The binder in this run covers a protruding loop and the adjoining strands of a DUF2911 domain-containing protein from Cytophagales. The loop offers a lysine, a proline and exposed backbone, while the strands mix polar side chains with hydrophobic ones. The binder is a nanobody, numbered sequentially along the chain rather than by an antibody scheme.

Target sequence: MKYFILLIFLASFTQIEAQTNGASYKMSSNTVDEMDIVIKYERLKLNGRDVWGTEIPYNMVWKPGITKPPVLTIDRAAEIGQTKLTAGSYSIFTIPGNRYWTVMITPESEVYDQEKVLTTLQVPVKSTPGKVEQMQFSINNYGYVIFAWDNIHWSFEIDPL

Starting nanobody: QVQLAESGGGLVQAGGSLRLSCAASGRFSDDDSFGWFRQAPGKERDFVAGILLIEDFTYYADSVKGRFTITRDNYKNTLYLQMDSLKPEDTAVYYCKGYMLSNTNEEGFSVWGQGTLVTVSS

In silico complex, binder last:
Amino acid sequence: MKYFILLIFLASFTQIEAQTNGASYKMSSNTVDEMDIVIKYERLKLNGRDVWGTEIPYNMVWKPGITKPPVLTIDRAAEIGQTKLTAGSYSIFTIPGNRYWTVMITPESEVYDQEKVLTTLQVPVKSTPGKVEQMQFSINNYGYVIFAWDNIHWSFEIDPL
Amino acid sequence: QVQLAESGGGLVQAGGSLRLSCAASGRFSDDDSFGWFRQAPGKERDFVAGILLIEDFTYYADSVKGRFTITRDNYKNTLYLQMDSLKPEDTAVYYCKGYMLSNTNEEGFSVWGQGTLVTVSS
Repeated sequence: MKYFILLIFLASFTQIEAQTNGASYKMSSNTVDEMDIVIKYERLKLNGRDVWGTEIPYNMVWKPGITKPPVLTIDRAAEIGQTKLTAGSYSIFTIPGNRYWTVMITPESEVYDQEKVLTTLQVPVKSTPGKVEQMQFSINNYGYVIFAWDNIHWSFEIDPL
Repeated sequence: QVQLAESGGGLVQAGGSLRLSCAASGRFSDDDSFGWFRQAPGKERDFVAGILLIEDFTYYADSVKGRFTITRDNYKNTLYLQMDSLKPEDTAVYYCKGYMLSNTNEEGFSVWGQGTLVTVSS
């Protein structure tokens, strides 16, 4: 029975879907204490728009992107917030605020479900000099996931176990 | 309070290069971010390039992307703007701006340098 090989090809399927859907994706990765961290997210530009408090309302759930939230993948157990997470893929949802954002980590899903939230973080909002035109997620060498778009940035830590 | 001082401006022919410096009087923190801005005669001050120190994430205005590079030197507490393939449209006073967080309070603050003139002749 050779059908398990076809499942490996289905993992590659996600790239093909992103390309054919007209959506453009970015991928950021890093290795921190031998843990591989990958974040895949949709490419999103300002294009002259004002986004915070208008197109993206404050105090409402927003998935960073157009159609799908960012997907965070870790290959080892880690602590995020005060919650221990196993190796796997997780979705990032947010609630934008003026001084703080709420960041919610869920099992991988395209749809937010508050009953499935695994951990919640409050992240202080910091200003960028000028605007970051292309929405960016990145991972530094200390295990911080950094979000930057428009005039703000924030971060949260992934602590390997 | 941290002060910023720009230097390295001058006169250069189109196609030439300059490197601007922005020296900070205090030590950089990973929570800090810095940017270069410019103001041409009769125009508003425009963003040129920025850096988030938490991971050295750099970003650029479309008009300078691929020609300008922002970098930093932590030991000298100095930011640089390498400007290559200069055009007459790049003629402006260039300003450094810092966004910094106080160690004892969560409120951030920003500071401008005094500016350095860059003139690009045709």

Every structure and every verdict on binding here is a computed prediction, and none has been tested experimentally. Each variant is built on, and compared with, the best design so far, which I call the template. Mutations are always in the binder.

The first variant is p.Tyr99Ile/p.Ser102Asn/p.Thr104Arg, all in CDR3. Tyr99 rests against target Ser127, Thr128 and Pro129, while the other two make no lasting contact. The result is a large predicted gain, and this becomes the template. Ile99 touches the same loop residues, and Asn102 and Arg104 stay off the target. A compact aliphatic side chain may fit the loop better than a phenol, but the contacts neither explain the gain nor single out one mutation.

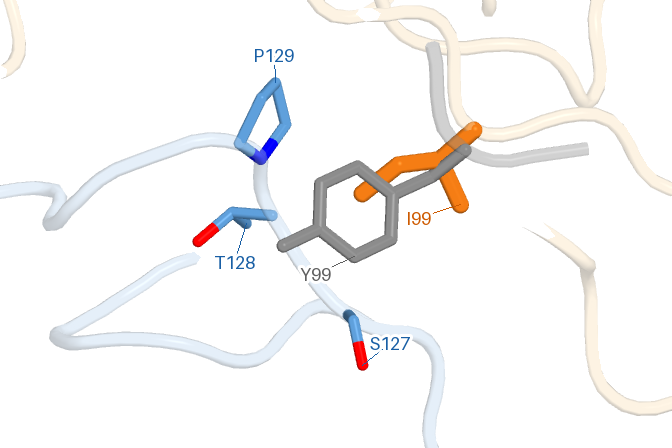
The p.Tyr99Ile site beside target Ser127, Thr128 and Pro129, with the old side chain gray, the new one orange and target residues blue. Throughout, dashed lines are the polar contacts of just the one model drawn; only those that persist from model to model count as bonds in the text.

Next comes p.Gly35Ile/p.Tyr59Leu/p.Arg104Tyr. Gly35 grazes target Pro129, and Arg104 has no stable partner. Tyr59, in CDR2, hydrogen bonds to the backbone of Pro129 and lies against target Pro129, Lys131 and Val132. Predicted affinity decreases sharply, so the template stays. No reliable binding mode emerges to inspect. Leucine cannot supply the tyrosine's hydrogen bond, and isoleucine may crowd the proline, so either could be responsible.

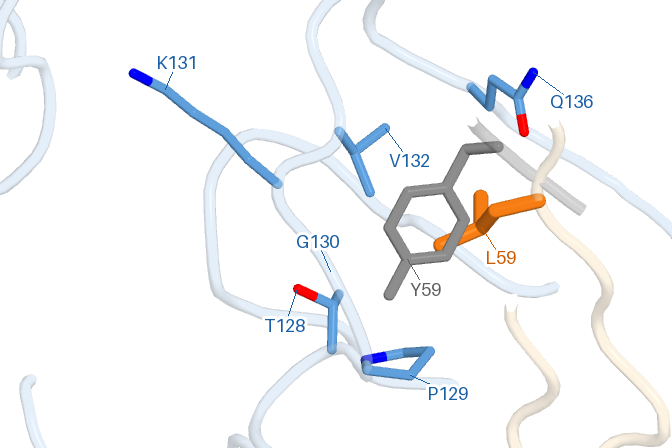
The p.Tyr59Leu site with target residues Thr128 through Val132 and Gln136.

In p.Glu55Asn, the residue being replaced is a CDR2 glutamate that hydrogen bonds to target Ser138 and touches Ile146. The mutation is computed to be favorable and is carried forward. Asn55 keeps both interactions, so the contacts alone do not account for the difference. Plausibly a shorter, neutral side chain is easier to accommodate beside a hydrophobic isoleucine.

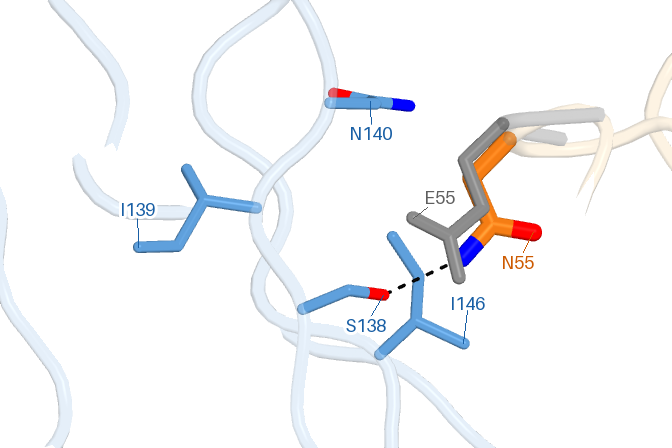
The p.Glu55Asn site next to target Ser138, Asn140 and Ile146.

Now take p.Asp31Ser/p.Ile54Val/p.Asn55Gln/p.Tyr59Trp. Asp31, in CDR1, forms a salt bridge with target Lys126, and Ile54 touches target Ile146 while its backbone hydrogen bonds to Asn140. Asn55 sits at target Ser138 and Tyr59 on the loop. This is a large predicted loss, and it is dropped. Val54 and Gln55 preserve their predecessors' interactions, but Ser31 loses the salt bridge. Trp59 spreads along the loop and bonds to the backbone of target Lys131 instead of Pro129. Binder Ser33 also loses its bond to target Ser127, Phe47 leaves Pro129, and Glu106 loses a bond to target Tyr100. The bulky indole may displace the loop, though the missing salt bridge could matter as much.

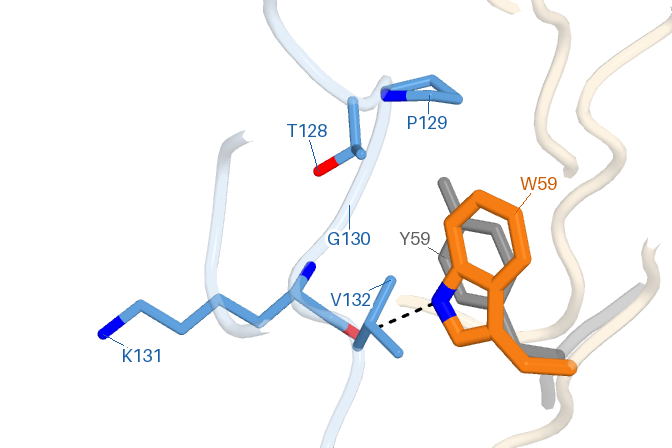
The p.Tyr59Trp site along the target loop from Thr128 to Val132.

The variant p.Ser29Thr alters a CDR1 residue with no persistent target contact. Predicted affinity is essentially unchanged, and the template keeps serine. Thr29 is also clear of the target, so its extra methyl group presumably has nothing to act on.

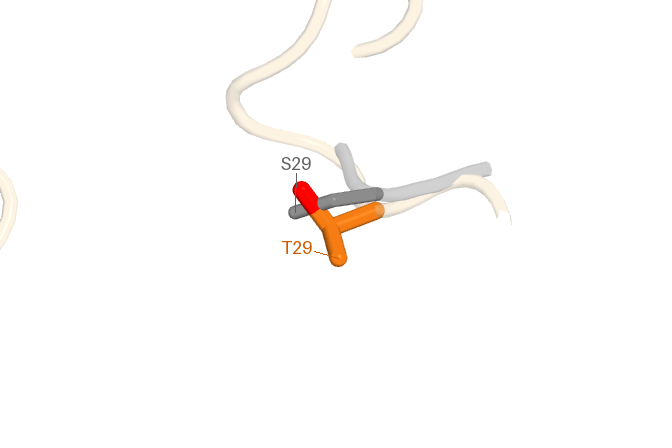
The p.Ser29Thr site, with no target residue near enough to be drawn.

In p.Phe28Ile/p.Leu101Ile/p.Gly108Glu/p.Phe109Tyr, only Leu101 starts out in steady contact, leaning on target Lys126. The combination gives a predicted gain and becomes the template. Glu108 now reaches target Ser127, hydrogen bonding to both its backbone and its side chain. Ile101 lets go of Lys126, Ile28 and Tyr109 remain off the target, and the bond from binder Glu106 to target Tyr100 is lost. A carboxylate suits a serine's NH and hydroxyl well, making Glu108 the likeliest contributor, although it is not tested alone.

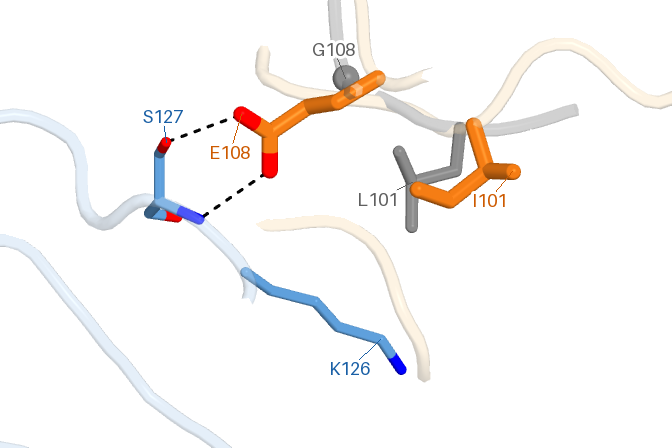
The p.Gly108Glu and p.Leu101Ile sites near target Lys126 and Ser127.

The next variant is p.Asp31Pro/p.Ile54Pro/p.Phe57Tyr/p.Ile99Val. Asp31 pairs with target Lys126, Ile54 meets Asn140 and Ile146, Phe57 lies on Val132 and Gln136, and Ile99 lines the loop. It is computed to be strongly unfavorable and is set aside. Both prolines lose touch with the target, Tyr57 keeps only Gln136, and Val99 keeps only Pro129. Binder Asp32 takes over the salt bridge and bonds to target His153, while Tyr59 shifts its bond to target Gly130 and Phe47 leaves Pro129. The whole interface appears to slip, perhaps partly because proline has no backbone NH and restricts the shape of CDR2.

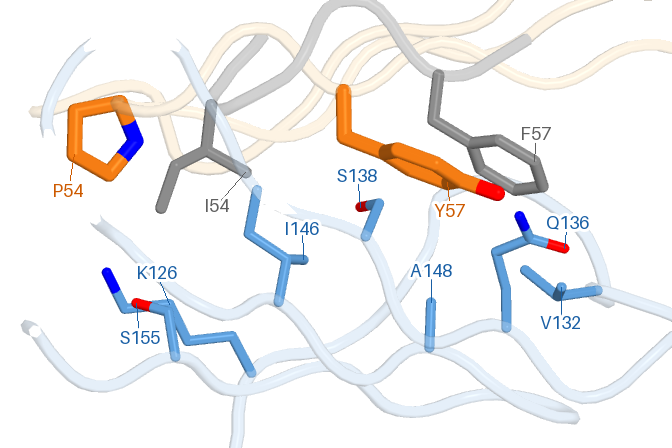
The p.Phe57Tyr and p.Ile54Pro sites with target residues including Val132, Gln136, Ser138 and Ile146.

With p.Asp31Met/p.Ser33Glu/p.Leu52Pro/p.Asn55Glu, the Lys126 and Ser138 partners change again. So do Ser33, which bonds to the backbone of target Ser127 and touches Pro129, and Leu52, which touches target His153. Predicted affinity falls steeply, and the template is retained. The complex has no dependable modelled arrangement. Returning to Glu55 undoes an earlier gain, and the lost charge at 31, crowding at 33 or a proline-distorted CDR2 could each add to that.

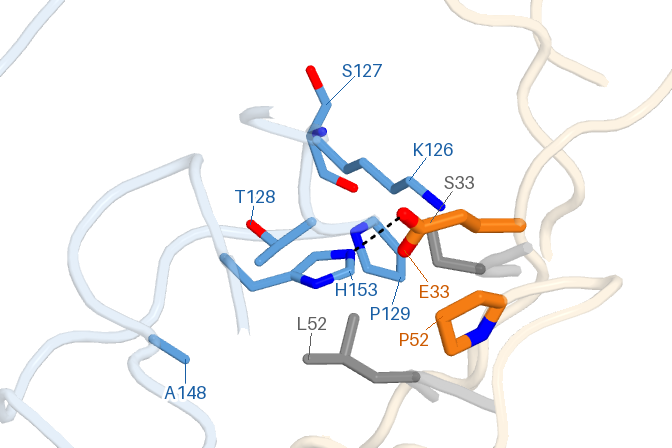
The p.Ser33Glu and p.Leu52Pro sites near target Lys126 through Pro129, Ala148 and His153.

The single mutation p.Ile54Met replaces the side chain lying on target Ile146. It is computed to be neutral, so isoleucine stays. Met54 retains that contact and the backbone bond to target Asn140, and also reaches target Tyr144. The position seems to accept another flexible or aliphatic hydrophobe without rewarding the extra reach.

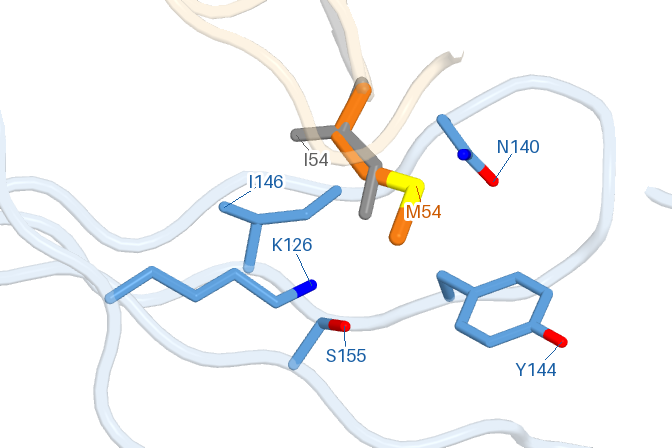
The p.Ile54Met site among target Asn140, Tyr144 and Ile146.

Then p.Ser33Gly removes the hydroxyl that bonds to the backbone of target Ser127, beside Pro129. There is no appreciable predicted change, and the template stands. Gly33 only brushes Pro129, and binder Ile99 loses contact with target Thr128. The serine's hydrogen bond therefore looks dispensable, possibly because Glu108 also holds Ser127.

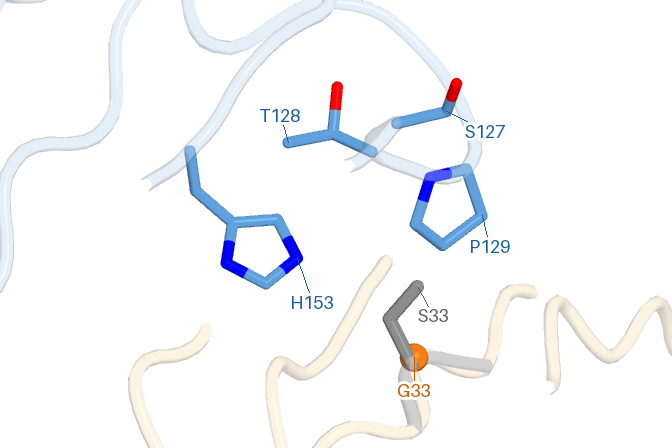
The p.Ser33Gly site beside target Ser127, Thr128, Pro129 and His153.

That mutation returns in p.Ser33Gly/p.Phe34Tyr/p.Leu52Gly/p.Glu108Asp. Besides Ser33 at the loop, Phe34 skims target Pro129, Leu52 touches His153, and Glu108 bonds to Ser127. The predicted loss is large, and nothing is kept. No trustworthy docked structure results. Since Gly33 alone is tolerated, suspicion falls on the other mutations or their combination: glycine at 52 may leave a cavity, and aspartate at 108 may be too short to reach the serine.

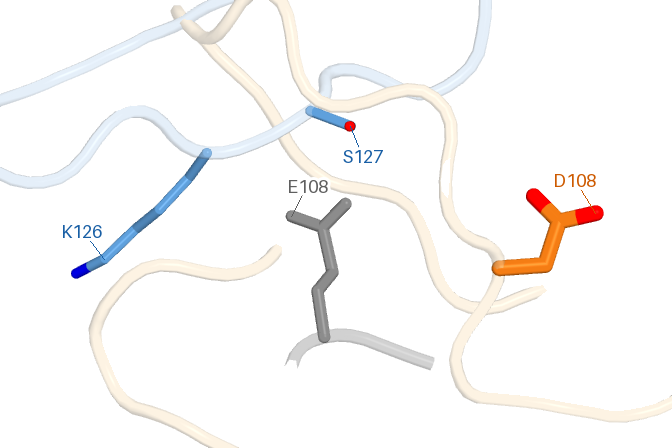
The p.Glu108Asp site near target Lys126 and Ser127, with the variant superposed on the template's pose.

In p.Asp31Ser/p.Ile54Trp/p.Asn55Tyr/p.Phe57Tyr, the old residues contact target Lys126 and the patch formed by Val132, Gln136, Ser138, Asn140 and Ile146. Predicted affinity decreases greatly, leaving the template in place. The salt bridge goes, Trp54 trades Asn140 and Ile146 for target Tyr144, and Tyr55 leaves Ser138 to bond with target Ser155 and touch His153. Tyr57 again loses Val132, binder Tyr59 again moves its bond to Gly130, and Phe47 comes off Pro129. The larger aromatics probably push CDR2 out of register, and the new contacts do not appear to compensate.

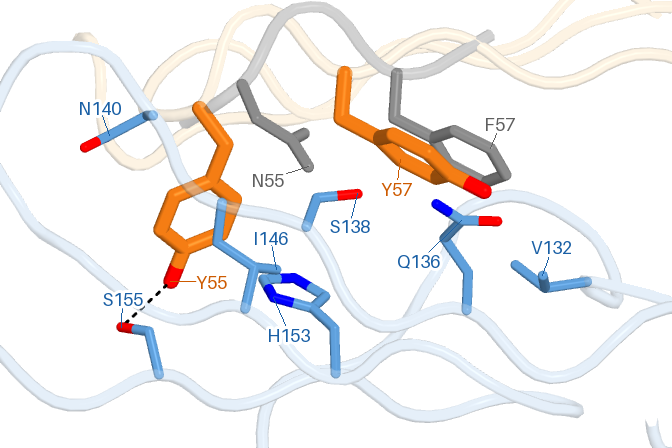
The p.Asn55Tyr and p.Phe57Tyr sites with target residues including Val132, Gln136, Ile146, His153 and Ser155.

The mutation p.Tyr59Arg changes only the tyrosine that covers target Pro129, Lys131 and Val132 and bonds to the proline's backbone. It is computed to be unfavorable and is not adopted. Arg59 bonds to the backbones of both Pro129 and Gly130, but of the nonpolar contacts only Val132 remains. This suggests that the ring's fit against the loop is worth more than added hydrogen bonding. A positive charge near target Lys131 may also be unwelcome.

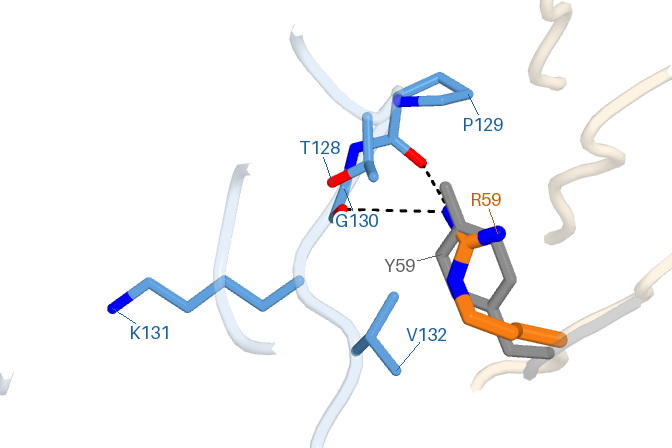
The p.Tyr59Arg site with the target loop from Thr128 to Val132.

In p.Asn55Ser/p.Met100Leu/p.Arg104Thr/p.Glu108Gln, Asn55 bonds to target Ser138 and Glu108 to Ser127, while Met100 and Arg104 have no regular contact. Predicted affinity holds about level, and the template is unchanged. Ser55 touches Ile146 without the Ser138 bond. Gln108 preserves the bonds to Ser127 and also touches target Lys126, while Leu100 and Thr104 remain uninvolved. Unless opposing effects cancel, position 108 needs reach and hydrogen bonding more than charge, and Arg104 is not essential.

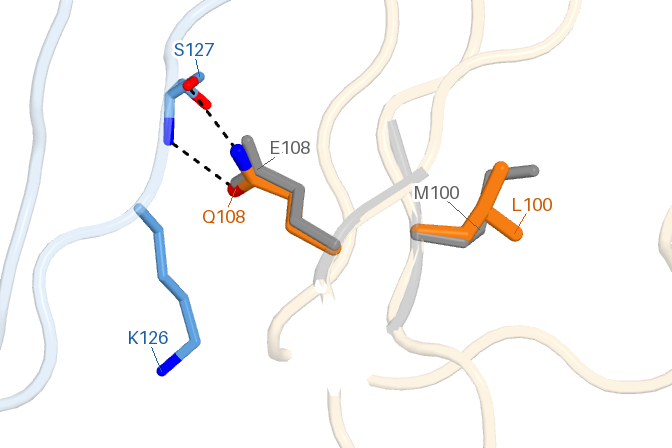
The p.Glu108Gln and p.Met100Leu sites with target Lys126 and Ser127.

Consider p.Gly35Ala/p.Asn55Asp/p.Phe57Ile. Gly35 lies at the edge of target Pro129, Asn55 meets Ser138 and Ile146, and Phe57 covers Val132 and Gln136. The outcome is a predicted loss, so the template stays. Ala35 now presses on Pro129, and binder Tyr59 no longer lies against that proline. Asp55 keeps the Ser138 bond and adds contact with target Asn140, while Ile57 abandons its predecessor's partners for Ser138. Crowding at the proline, the restored negative charge and the missing ring are all plausible causes.

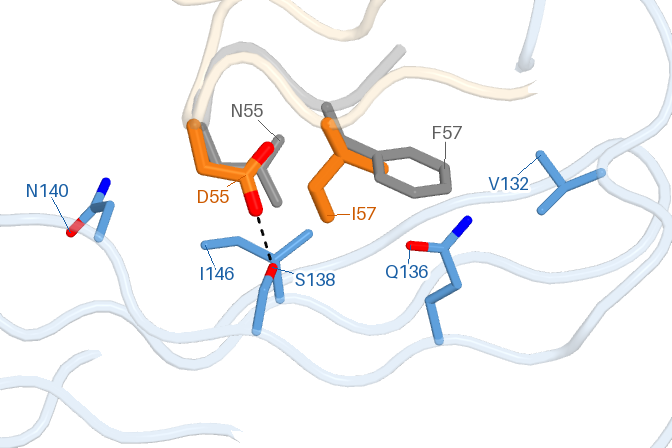
The p.Asn55Asp and p.Phe57Ile sites with target Val132, Gln136, Ser138, Asn140 and Ile146.

The best design overall carries p.Phe28Ile/p.Glu55Asn/p.Tyr99Ile/p.Leu101Ile/p.Ser102Asn/p.Thr104Arg/p.Gly108Glu/p.Phe109Tyr. It shows a large predicted gain over the start, with a confidently modelled interface.

Final nanobody: QVQLAESGGGLVQAGGSLRLSCAASGRISDDDSFGWFRQAPGKERDFVAGILLINDFTYYADSVKGRFTITRDNYKNTLYLQMDSLKPEDTAVYYCKGIMINNRNEEEYSVWGQGTLVTVSS

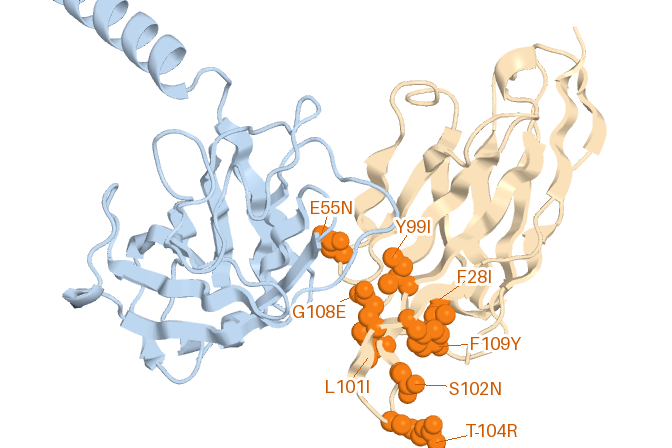
The final complex, with the target pale blue, the binder pale orange and side chains that differ from the start shown as orange spheres.

The predictions favor a close hydrophobic fit around target Pro129, built from binder Phe37, Phe47, Tyr59 and Ile99, with glycine at 35 leaving room. Tyrosine at 59 supplies both a ring and a hydrogen bond to the loop backbone. At the start of the loop, they favor Asp31 opposite target Lys126 and glutamate or glutamine at 108 to reach target Ser127. On the strands, they favor leucine at 52 against target His153, isoleucine or methionine at 54 on Ile146, a short neutral polar residue at 55 near Ser138, and phenylalanine at 57 over Val132 and Gln136.

The clearest things to avoid are arginine at 59 and glutamate at 55, each computed to be less favorable in a single-residue comparison. Losing Asp31, enlarging Gly35, replacing Phe57, and putting proline or extra aromatic bulk into CDR2 all accompany predicted losses too, though only in combination with other mutations.